# A minibinder on the strands and loops of a PemK/MazF toxin

The surface covered by the binder was a stretch of strands and loops on a bacterial type II toxin-antitoxin system toxin of the PemK/MazF family, where hydrophobic patches lay among lysines and arginines. Every structure here was computed, and every verdict on binding was drawn from those models rather than from measurement.

Target sequence: MQIFDPYATVAVPFPFTDRNSSKHRPAVVFSLRSFQKETGTCTCAMITSVPSAWPGDVPITDQNAAGLRVPSKIRLKSFTLDLDLIVRPRGTLAAVDKEGLKQALVTHCALETQS

Starting binder, 94 residues: GLDDYEGFKIKFSGLSEDELKSIIRYLMKDLLSYPESLIESVLSQIKNLENIDLTIKFEYDKDTKELEPISVIFSSNGKKYELEMFDIEIEEIQ

Predicted structure:
Amino acid sequence: MQIFDPYATVAVPFPFTDRNSSKHRPAVVFSLRSFQKETGTCTCAMITSVPSAWPGDVPITDQNAAGLRVPSKIRLKSFTLDLDLIVRPRGTLAAVDKEGLKQALVTHCALETQS
Amino acid sequence: GLDDYEGFKIKFSGLSEDELKSIIRYLMKDLLSYPESLIESVLSQIKNLENIDLTIKFEYDKDTKELEPISVIFSSNGKKYELEMFDIEIEEIQ
Repeated sequence: MQIFDPYATVAVPFPFTDRNSSKHRPAVVFSLRSFQKETGTCTCAMITSVPSAWPGDVPITDQNAAGLRVPSKIRLKSFTLDLDLIVRPRGTLAAVDKEGLKQALVTHCALETQS
Repeated sequence: GLDDYEGFKIKFSGLSEDELKSIIRYLMKDLLSYPESLIESVLSQIKNLENIDLTIKFEYDKDTKELEPISVIFSSNGKKYELEMFDIEIEEIQ
């Protein structure tokens, strides 16, 4: 069973109809290890390079730490994925980018505490 | 959870090398706003191709109404290549 630290970046599969063209894209894990162990799933946000802006978009400033080679941002289009479907780890968000995602989640999600 | 997205393909046949490069430049520059240094790094790997068949795979985000190019598959002289837009290296495939 593979468990990912929060803020790990991973490769996840696409929803394509062509099974011979298995493709993946980057995403960031933001669920705790304990949640993943108990459910067999993780909560992820998609990473994208499209230039348009959406509420809560978080630019990734340290691409190397995140295992990315292109300009990228985190978009608050979250999803739950079975851990077995994770293709591979890519990296981990640097501290500045972790803080950016935390602030976006605080701003746009119904979080109860900030301690 | 990934059903908010929809994939589709656009295909071209009989392209010249310059036409292939122009299409890849459009995807990287105009759709993805990648810096010129990344674009030139990719384009410099394309040499001595002719009569090219090309497939572009897109992901359509139903919420944002945006097309994101994900990969380009092209073939010439019995060889087939793939460029993934997130990893930007051209790899020969089968």

Each variant carried swaps in the binder and was compared with the working design, the best so far. The contact partners named belong to the target.

## The charged rim and the target's Val70 loop

The first variant changed Glu82 to Gln and Asp87 to Ser. Glu82 had formed a salt bridge with target Lys23, and Asp87 with Arg88 and Arg90. The variant ranked far worse and could not be placed reliably. Neutralizing both acids probably cost attraction to this basic surface, and the starting design was retained.

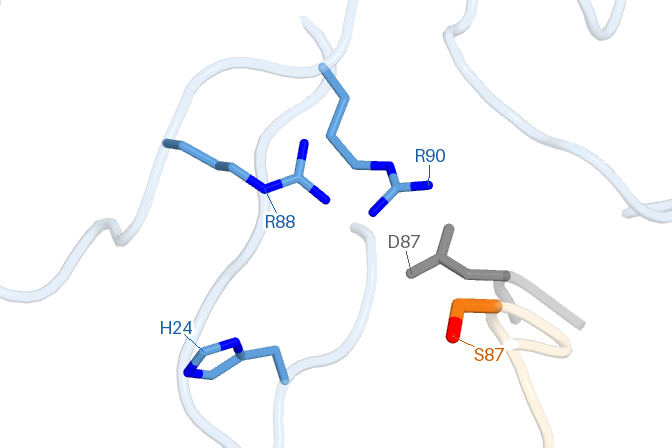
Asp87 to Ser near target Arg88 and Arg90, with the old side chain gray, the new one orange and target residues blue. Dashes in these pictures mark polar contacts in a single prediction; a bond that most other predictions lack is treated as absent in the text.

Next came Tyr34 to Arg, Ile70 to Leu and Ile88 to Leu. The tyrosine had rested on target Ser49, Val70 and Pro71, Ile70 on Phe14, and Ile88 on Val70. This combination was predicted to improve binding and became the working design. Arg34 hydrogen-bonded to Ser49, Leu70 additionally reached Arg25, and Leu88 added Arg69. Any of these could have helped.

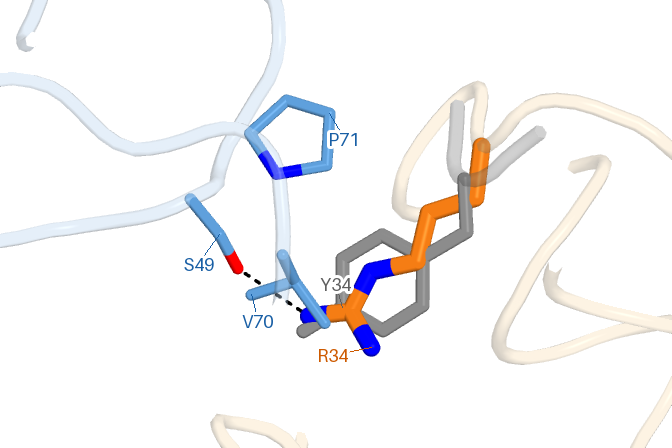
Tyr34 to Arg beside target Ser49, Val70 and Pro71.

Lys57 to Gln, Glu68 to Ser and Glu82 to Asp were tried together. Lys57 and Glu82 had met target Lys23, while Glu68 paired with Arg25 and hydrogen-bonded to Thr48 and Ser49. The modelled interaction got much weaker, leaving no dependable pose. Serine has neither glutamate's reach nor its charge, one plausible cause.

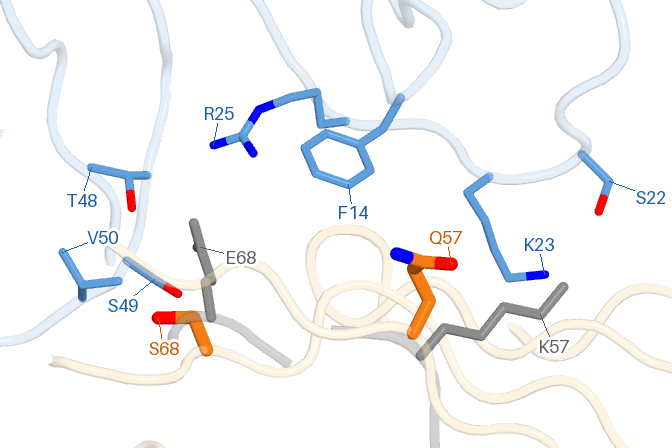
Glu68 to Ser and Lys57 to Gln near target Lys23, Arg25, Thr48 and Ser49.

A single swap, Arg34 to Tyr, replaced the residue that hydrogen-bonded to target Ser49 and touched Val70. It ranked worse, so arginine stayed. Tyrosine regained Pro71, but both its own position and binder Glu68 lost a hydrogen bond to Ser49, suggesting that polar contact mattered more here than extra packing.

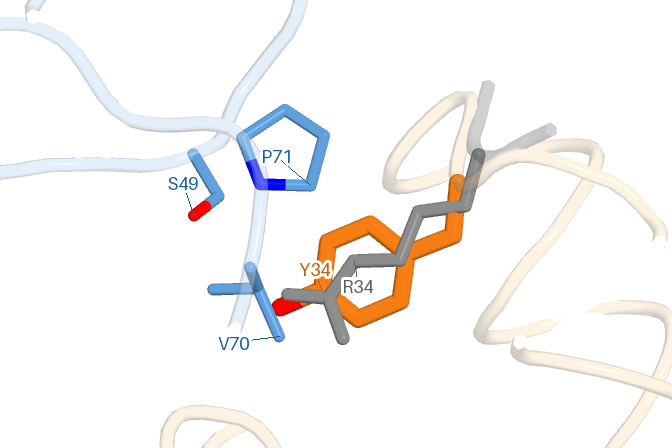
Arg34 to Tyr beside target Ser49, Val70 and Pro71.

## The binder's loops and the target's Thr48 region

Another variant combined Asp3 to Leu, Asp61 to Trp and Phe86 to Ile. Asp3 had no lasting partner, Asp61 paired with target Lys77, and Phe86 nestled among Pro26, Ile47, Thr48 and Leu68, among others. The swaps were predicted to destabilize the complex severely, and its arrangement became uncertain. Losing either the salt bridge or the broad ring could explain this.

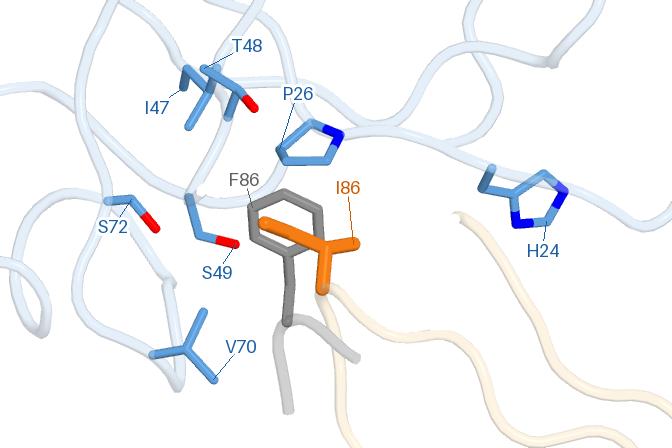
Phe86 to Ile among target Pro26, Ile47 and Thr48.

Arg34 to Lys, Pro35 to Ile and Asp87 to Val altered a hydrogen bond to target Ser49, a glancing contact with Pro71 and a salt bridge with Arg90, respectively. The result ranked far worse. Ile35 settled against Val70 and Pro71, but Lys34 found no stable partner and Val87 merely leaned on Arg90. The added packing apparently did not repay the polar losses.

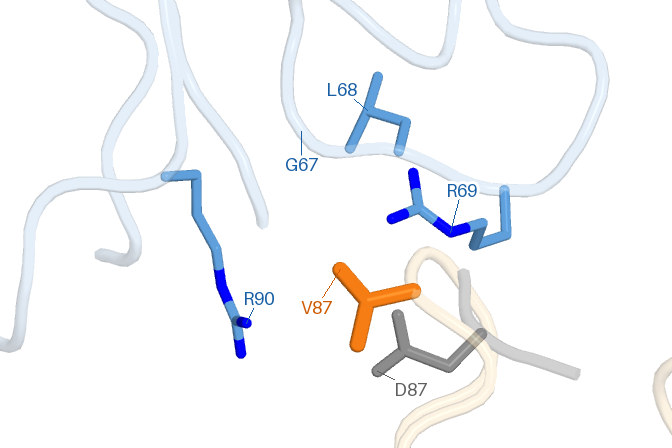
Asp87 to Val near target Arg69 and Arg90.

Glu66 to Lys, Leu67 to Ile and Phe86 to Tyr followed. Glu66 had engaged target Ser52 and Arg75, Leu67 grazed Val50, and Phe86 lay against Pro26 and its neighbors. Predicted binding was greatly impaired, with no convincing placement. Lysine may have repelled Arg75, or the new hydroxyl may have crowded the ring's site.

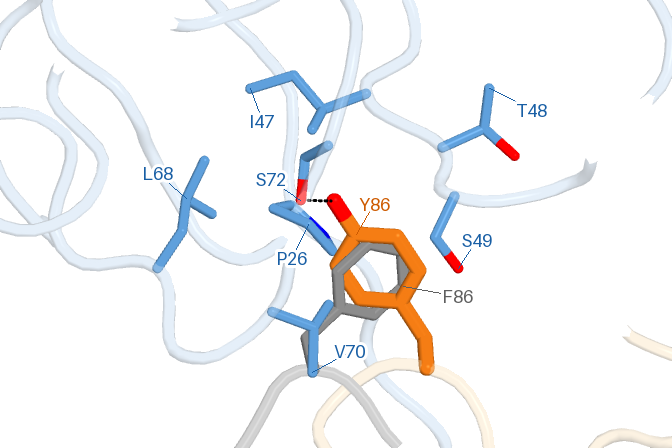
Phe86 to Tyr among target Pro26, Ile47, Thr48 and Leu68.

The next swaps were Leu38 to Tyr, Leu70 to Gly and Asp87 to Gln. Leu38 had brushed the target's Val70 loop, Leu70 covered Phe14 and Arg25, and Asp87 paired with Arg90. The variant ranked far worse and its docking was unresolved. Besides the lost charge, glycine removed packing and may have loosened the binder's strand.

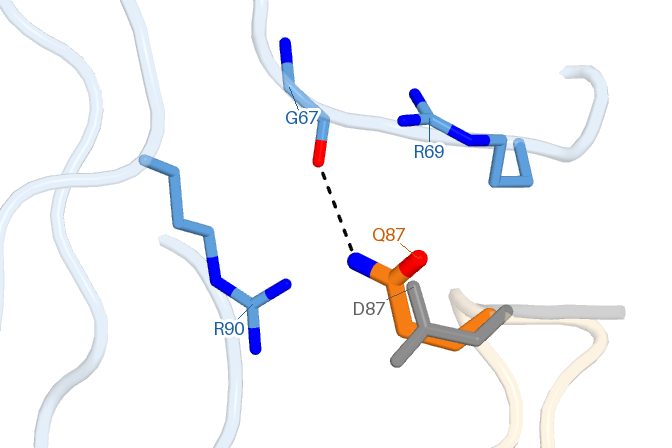
Asp87 to Gln near target Arg69 and Arg90.

Leu32 to Arg, Glu68 to Thr and Leu88 to Gly replaced contacts with target Val50, with Arg25 and Thr48 through Val50, and with Arg69 and Val70, respectively. The modelled interaction weakened sharply, and no trustworthy pose emerged. Threonine could not supply the salt bridge to Arg25, though the lost leucines may also have counted. The working design still carried only Arg34, Leu70 and Leu88.

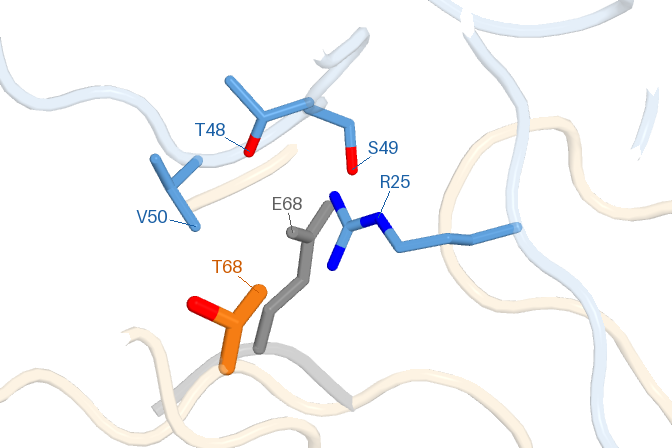
Glu68 to Thr near target Arg25, Thr48 and Ser49, with the variant laid onto the earlier design's pose.

## The face around target Phe14 and Lys77

Arg34 to Tyr was then joined with Lys57 to His and Glu59 to Met. Arg34 had contacted target Ser49 and Val70, Lys57 lay against Lys23, and Glu59 touched Phe14 while pairing with Arg25. The set was predicted to stabilize the complex and became the working design. Tyr34 recovered Pro71, His57 kept Lys23, and Met59 spanned Phe14, Arg25 and Met46. Since the tyrosine alone had ranked worse, the gain probably came from methionine's hydrophobic fit, less positive charge beside Lys23, or both.

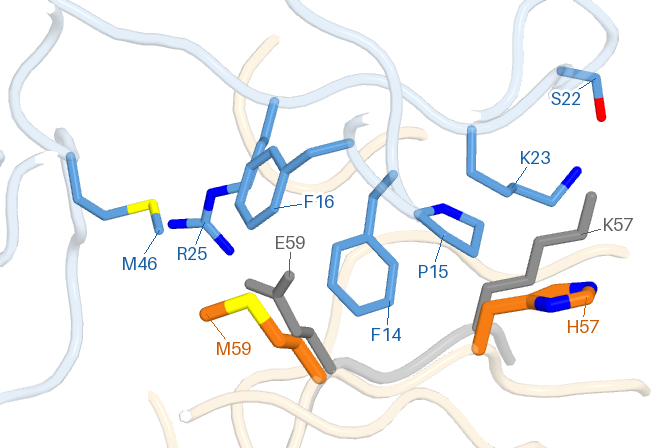
Glu59 to Met and Lys57 to His near target Phe14, Lys23, Arg25 and Met46.

Tyr34 to His, Asp61 to Pro and Glu66 to Asp came next. Tyr34 had covered target Ser49, Val70 and Pro71, while the acids paired with Lys77 and Arg75, respectively. This variant ranked far worse. His34 and Pro61 held no steady contacts, and the shorter Asp66 kept Ser52 but missed Arg75. The lost salt bridges probably contributed, and proline also fits strands poorly.

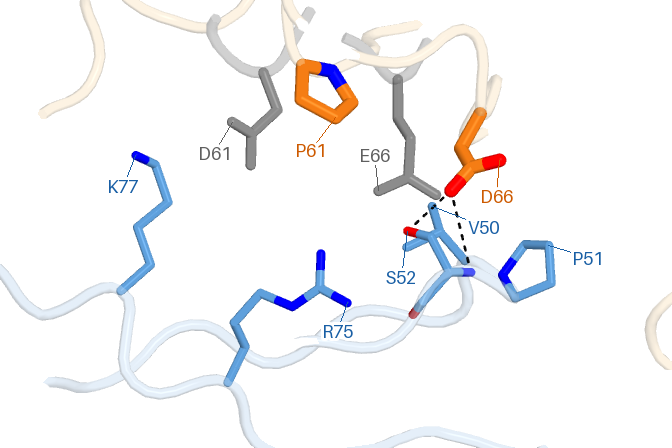
Glu66 to Asp and Asp61 to Pro near target Ser52, Arg75 and Lys77.

Asp4 to Asn, Leu32 to Arg and Leu88 to Phe changed residues that had skimmed target Lys77, rested on Ser49 and Val50, and touched Val70, respectively. They were predicted to impair binding. Arg32 hydrogen-bonded to Ser49 but left Val50, Phe88 shifted to Arg69, and binder Asp87 lost its salt bridges. Those losses seemed to outweigh the new contacts.

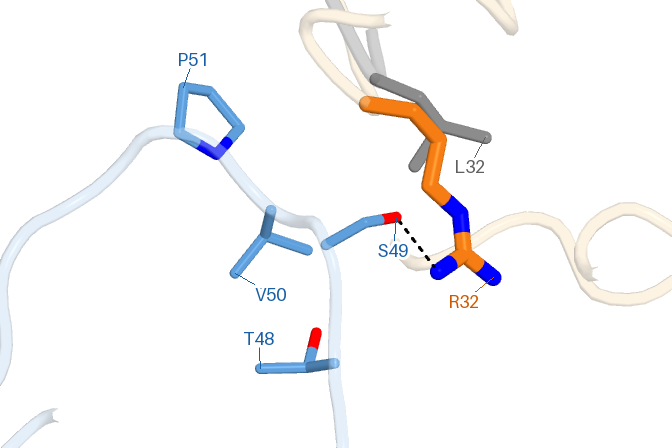
Leu32 to Arg beside target Ser49 and Val50.

A further variant took His57 to Ala, Asp61 to Asn and Leu70 to Asn, whose old partners were target Lys23, Lys77 and Phe14, respectively. The modelled interaction got far weaker. Ala57 still touched Lys23, but Asn61 lost the salt bridge and Asn70 traded Phe14 for a hydrogen bond to Arg25, probably a poor exchange beside an aromatic ring.

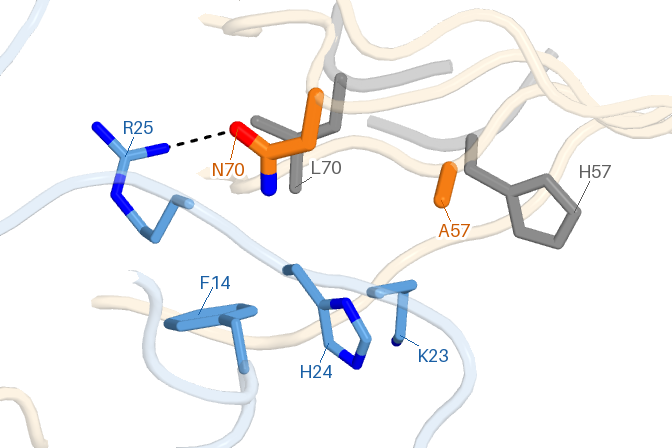
Leu70 to Asn and His57 to Ala near target Phe14, Lys23 and Arg25.

Leu70 to Phe, made alone, enlarged the side chain resting on target Phe14. It ranked better and was carried forward. The ring kept Phe14 and extended to Lys23 and His24, suggesting that it filled space leucine had left open.

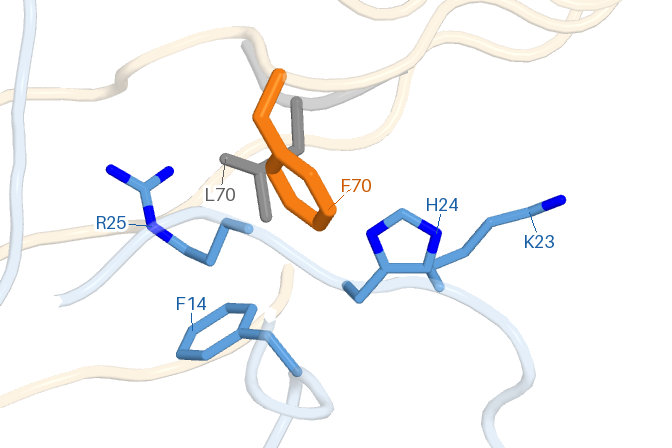
Leu70 to Phe among target Phe14, Lys23, His24 and Arg25.

Tyr5 to Trp accompanied His57 to Tyr. Tyr5 had lain against target Phe14, Met46 and Lys77, and His57 against Lys23. The modelled interaction got stronger, and both swaps entered the working design. Trp5 added Phe79 and Tyr57 added Phe16. Wider aromatic coverage was the likely reason, although neither swap was tested alone.

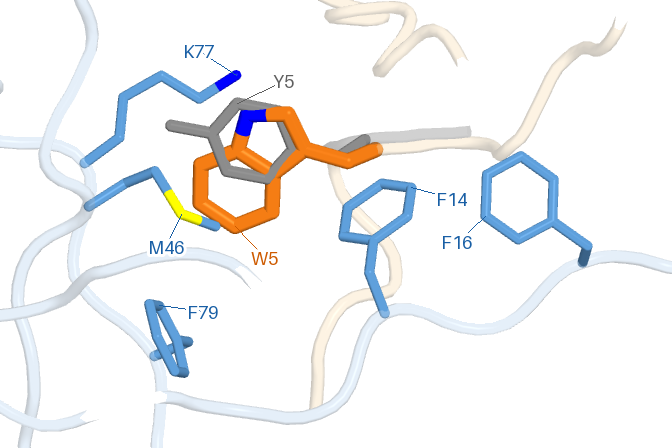
Tyr5 to Trp among target Phe14, Met46, Lys77 and Phe79.

## Around target Lys23, His24 and Arg25

Ile73 to Val and Glu84 to Asp shortened residues that had touched target Lys23 and hydrogen-bonded to His24, respectively. The ranking was essentially unchanged, and the pair was not adopted. Val73 only grazed Lys23 and Asp84 lost its partner, so both contacts appeared peripheral.

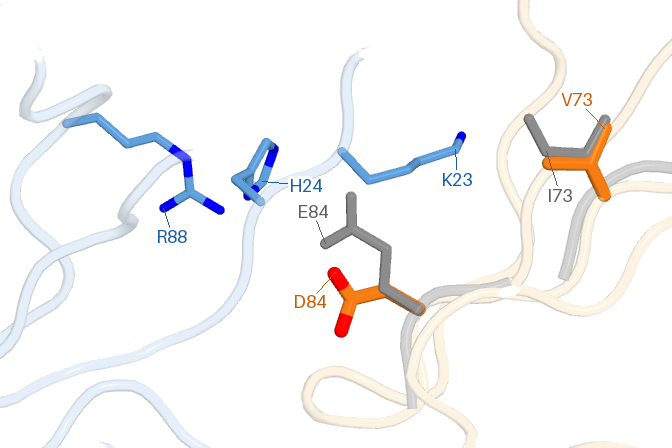
Ile73 to Val and Glu84 to Asp near target Lys23 and His24.

Glu66 to Ala, Glu68 to Val and Phe86 to Leu replaced the salt-bridge partners of target Arg75 and Arg25 and the ring against Pro26 and Ile47. The complex was predicted to be greatly destabilized and had no credible pose. Lost charge pairing and reduced packing were both plausible causes.

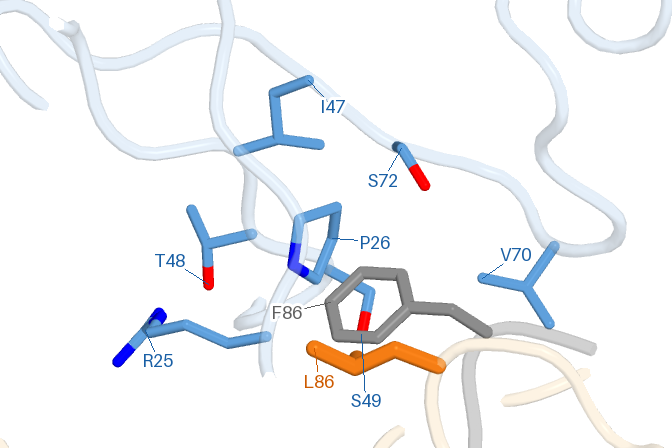
Phe86 to Leu among target Arg25, Pro26, Ile47 and Thr48.

Trp5 to Tyr, Glu68 to Phe and Glu84 to Ala altered the cover over target Phe14 and Phe79, the polar links to Arg25, Thr48 and Ser49, and the bond to His24. The variant ranked far worse. Tyr5 kept only Met46 and Lys77, Phe68 touched Arg25 and Val50 without polar bonds, and Ala84 was disengaged. Since the His24 bond had seemed dispensable, the other swaps were likelier causes.

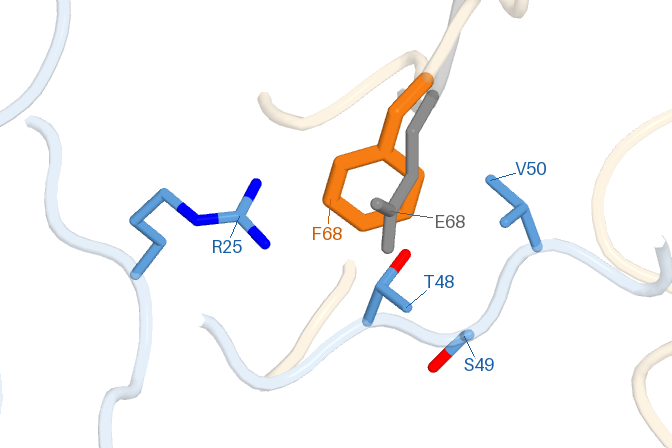
Glu68 to Phe beside target Arg25, Thr48, Ser49 and Val50.

Ser33 to Gly and Tyr57 to Lys replaced residues resting on target Pro51 and on Phe16 and Lys23, respectively. Predicted binding was heavily impaired. Gly33 lost its contact, and Lys57 left Phe16 and scarcely reached Lys23. Like-charge repulsion or a more flexible loop may have added to the lost packing.

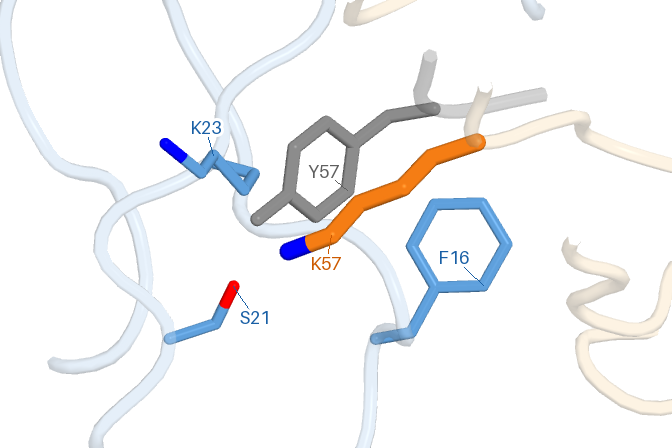
Tyr57 to Lys near target Phe16 and Lys23.

## The whole interface

The best design carried Trp5, Tyr57, Met59, Phe70 and Leu88 in place of the starting residues. It ranked far better than the start, and its interface was modelled with confidence.

Final binder: GLDDWEGFKIKFSGLSEDELKSIIRYLMKDLLSYPESLIESVLSQIKNLENIDLTIYFMYDKDTKELEPFSVIFSSNGKKYELEMFDLEIEEIQ

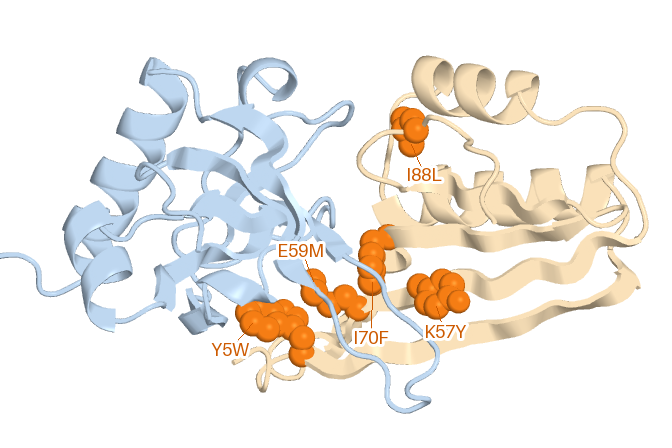
The final complex, with the target pale blue, the binder pale orange and side chains that differ from the start as orange spheres.

The predictions favored large hydrophobic side chains over target Phe14, Phe16, Met46 and Phe79, supplied by binder Trp5, Tyr57, Met59 and Phe70. Of these, only Phe70 was shown to help on its own. At binder position 34, arginine beat tyrosine in the one direct comparison, although the best design kept tyrosine.

They also favored retaining binder Phe86 against target Pro26 and Ile47, and acids facing the target's basic residues: Glu68 at Arg25, Glu66 at Arg75, Asp61 at Lys77 and Asp87 at Arg90. Every variant altering these ranked far worse, though always with other swaps present. Binder positions 73 and 84 tolerated shortening. The changes to avoid, on these predictions, were neutralizing or shortening the anchoring acids, replacing Phe86, and putting small or polar residues over target Phe14.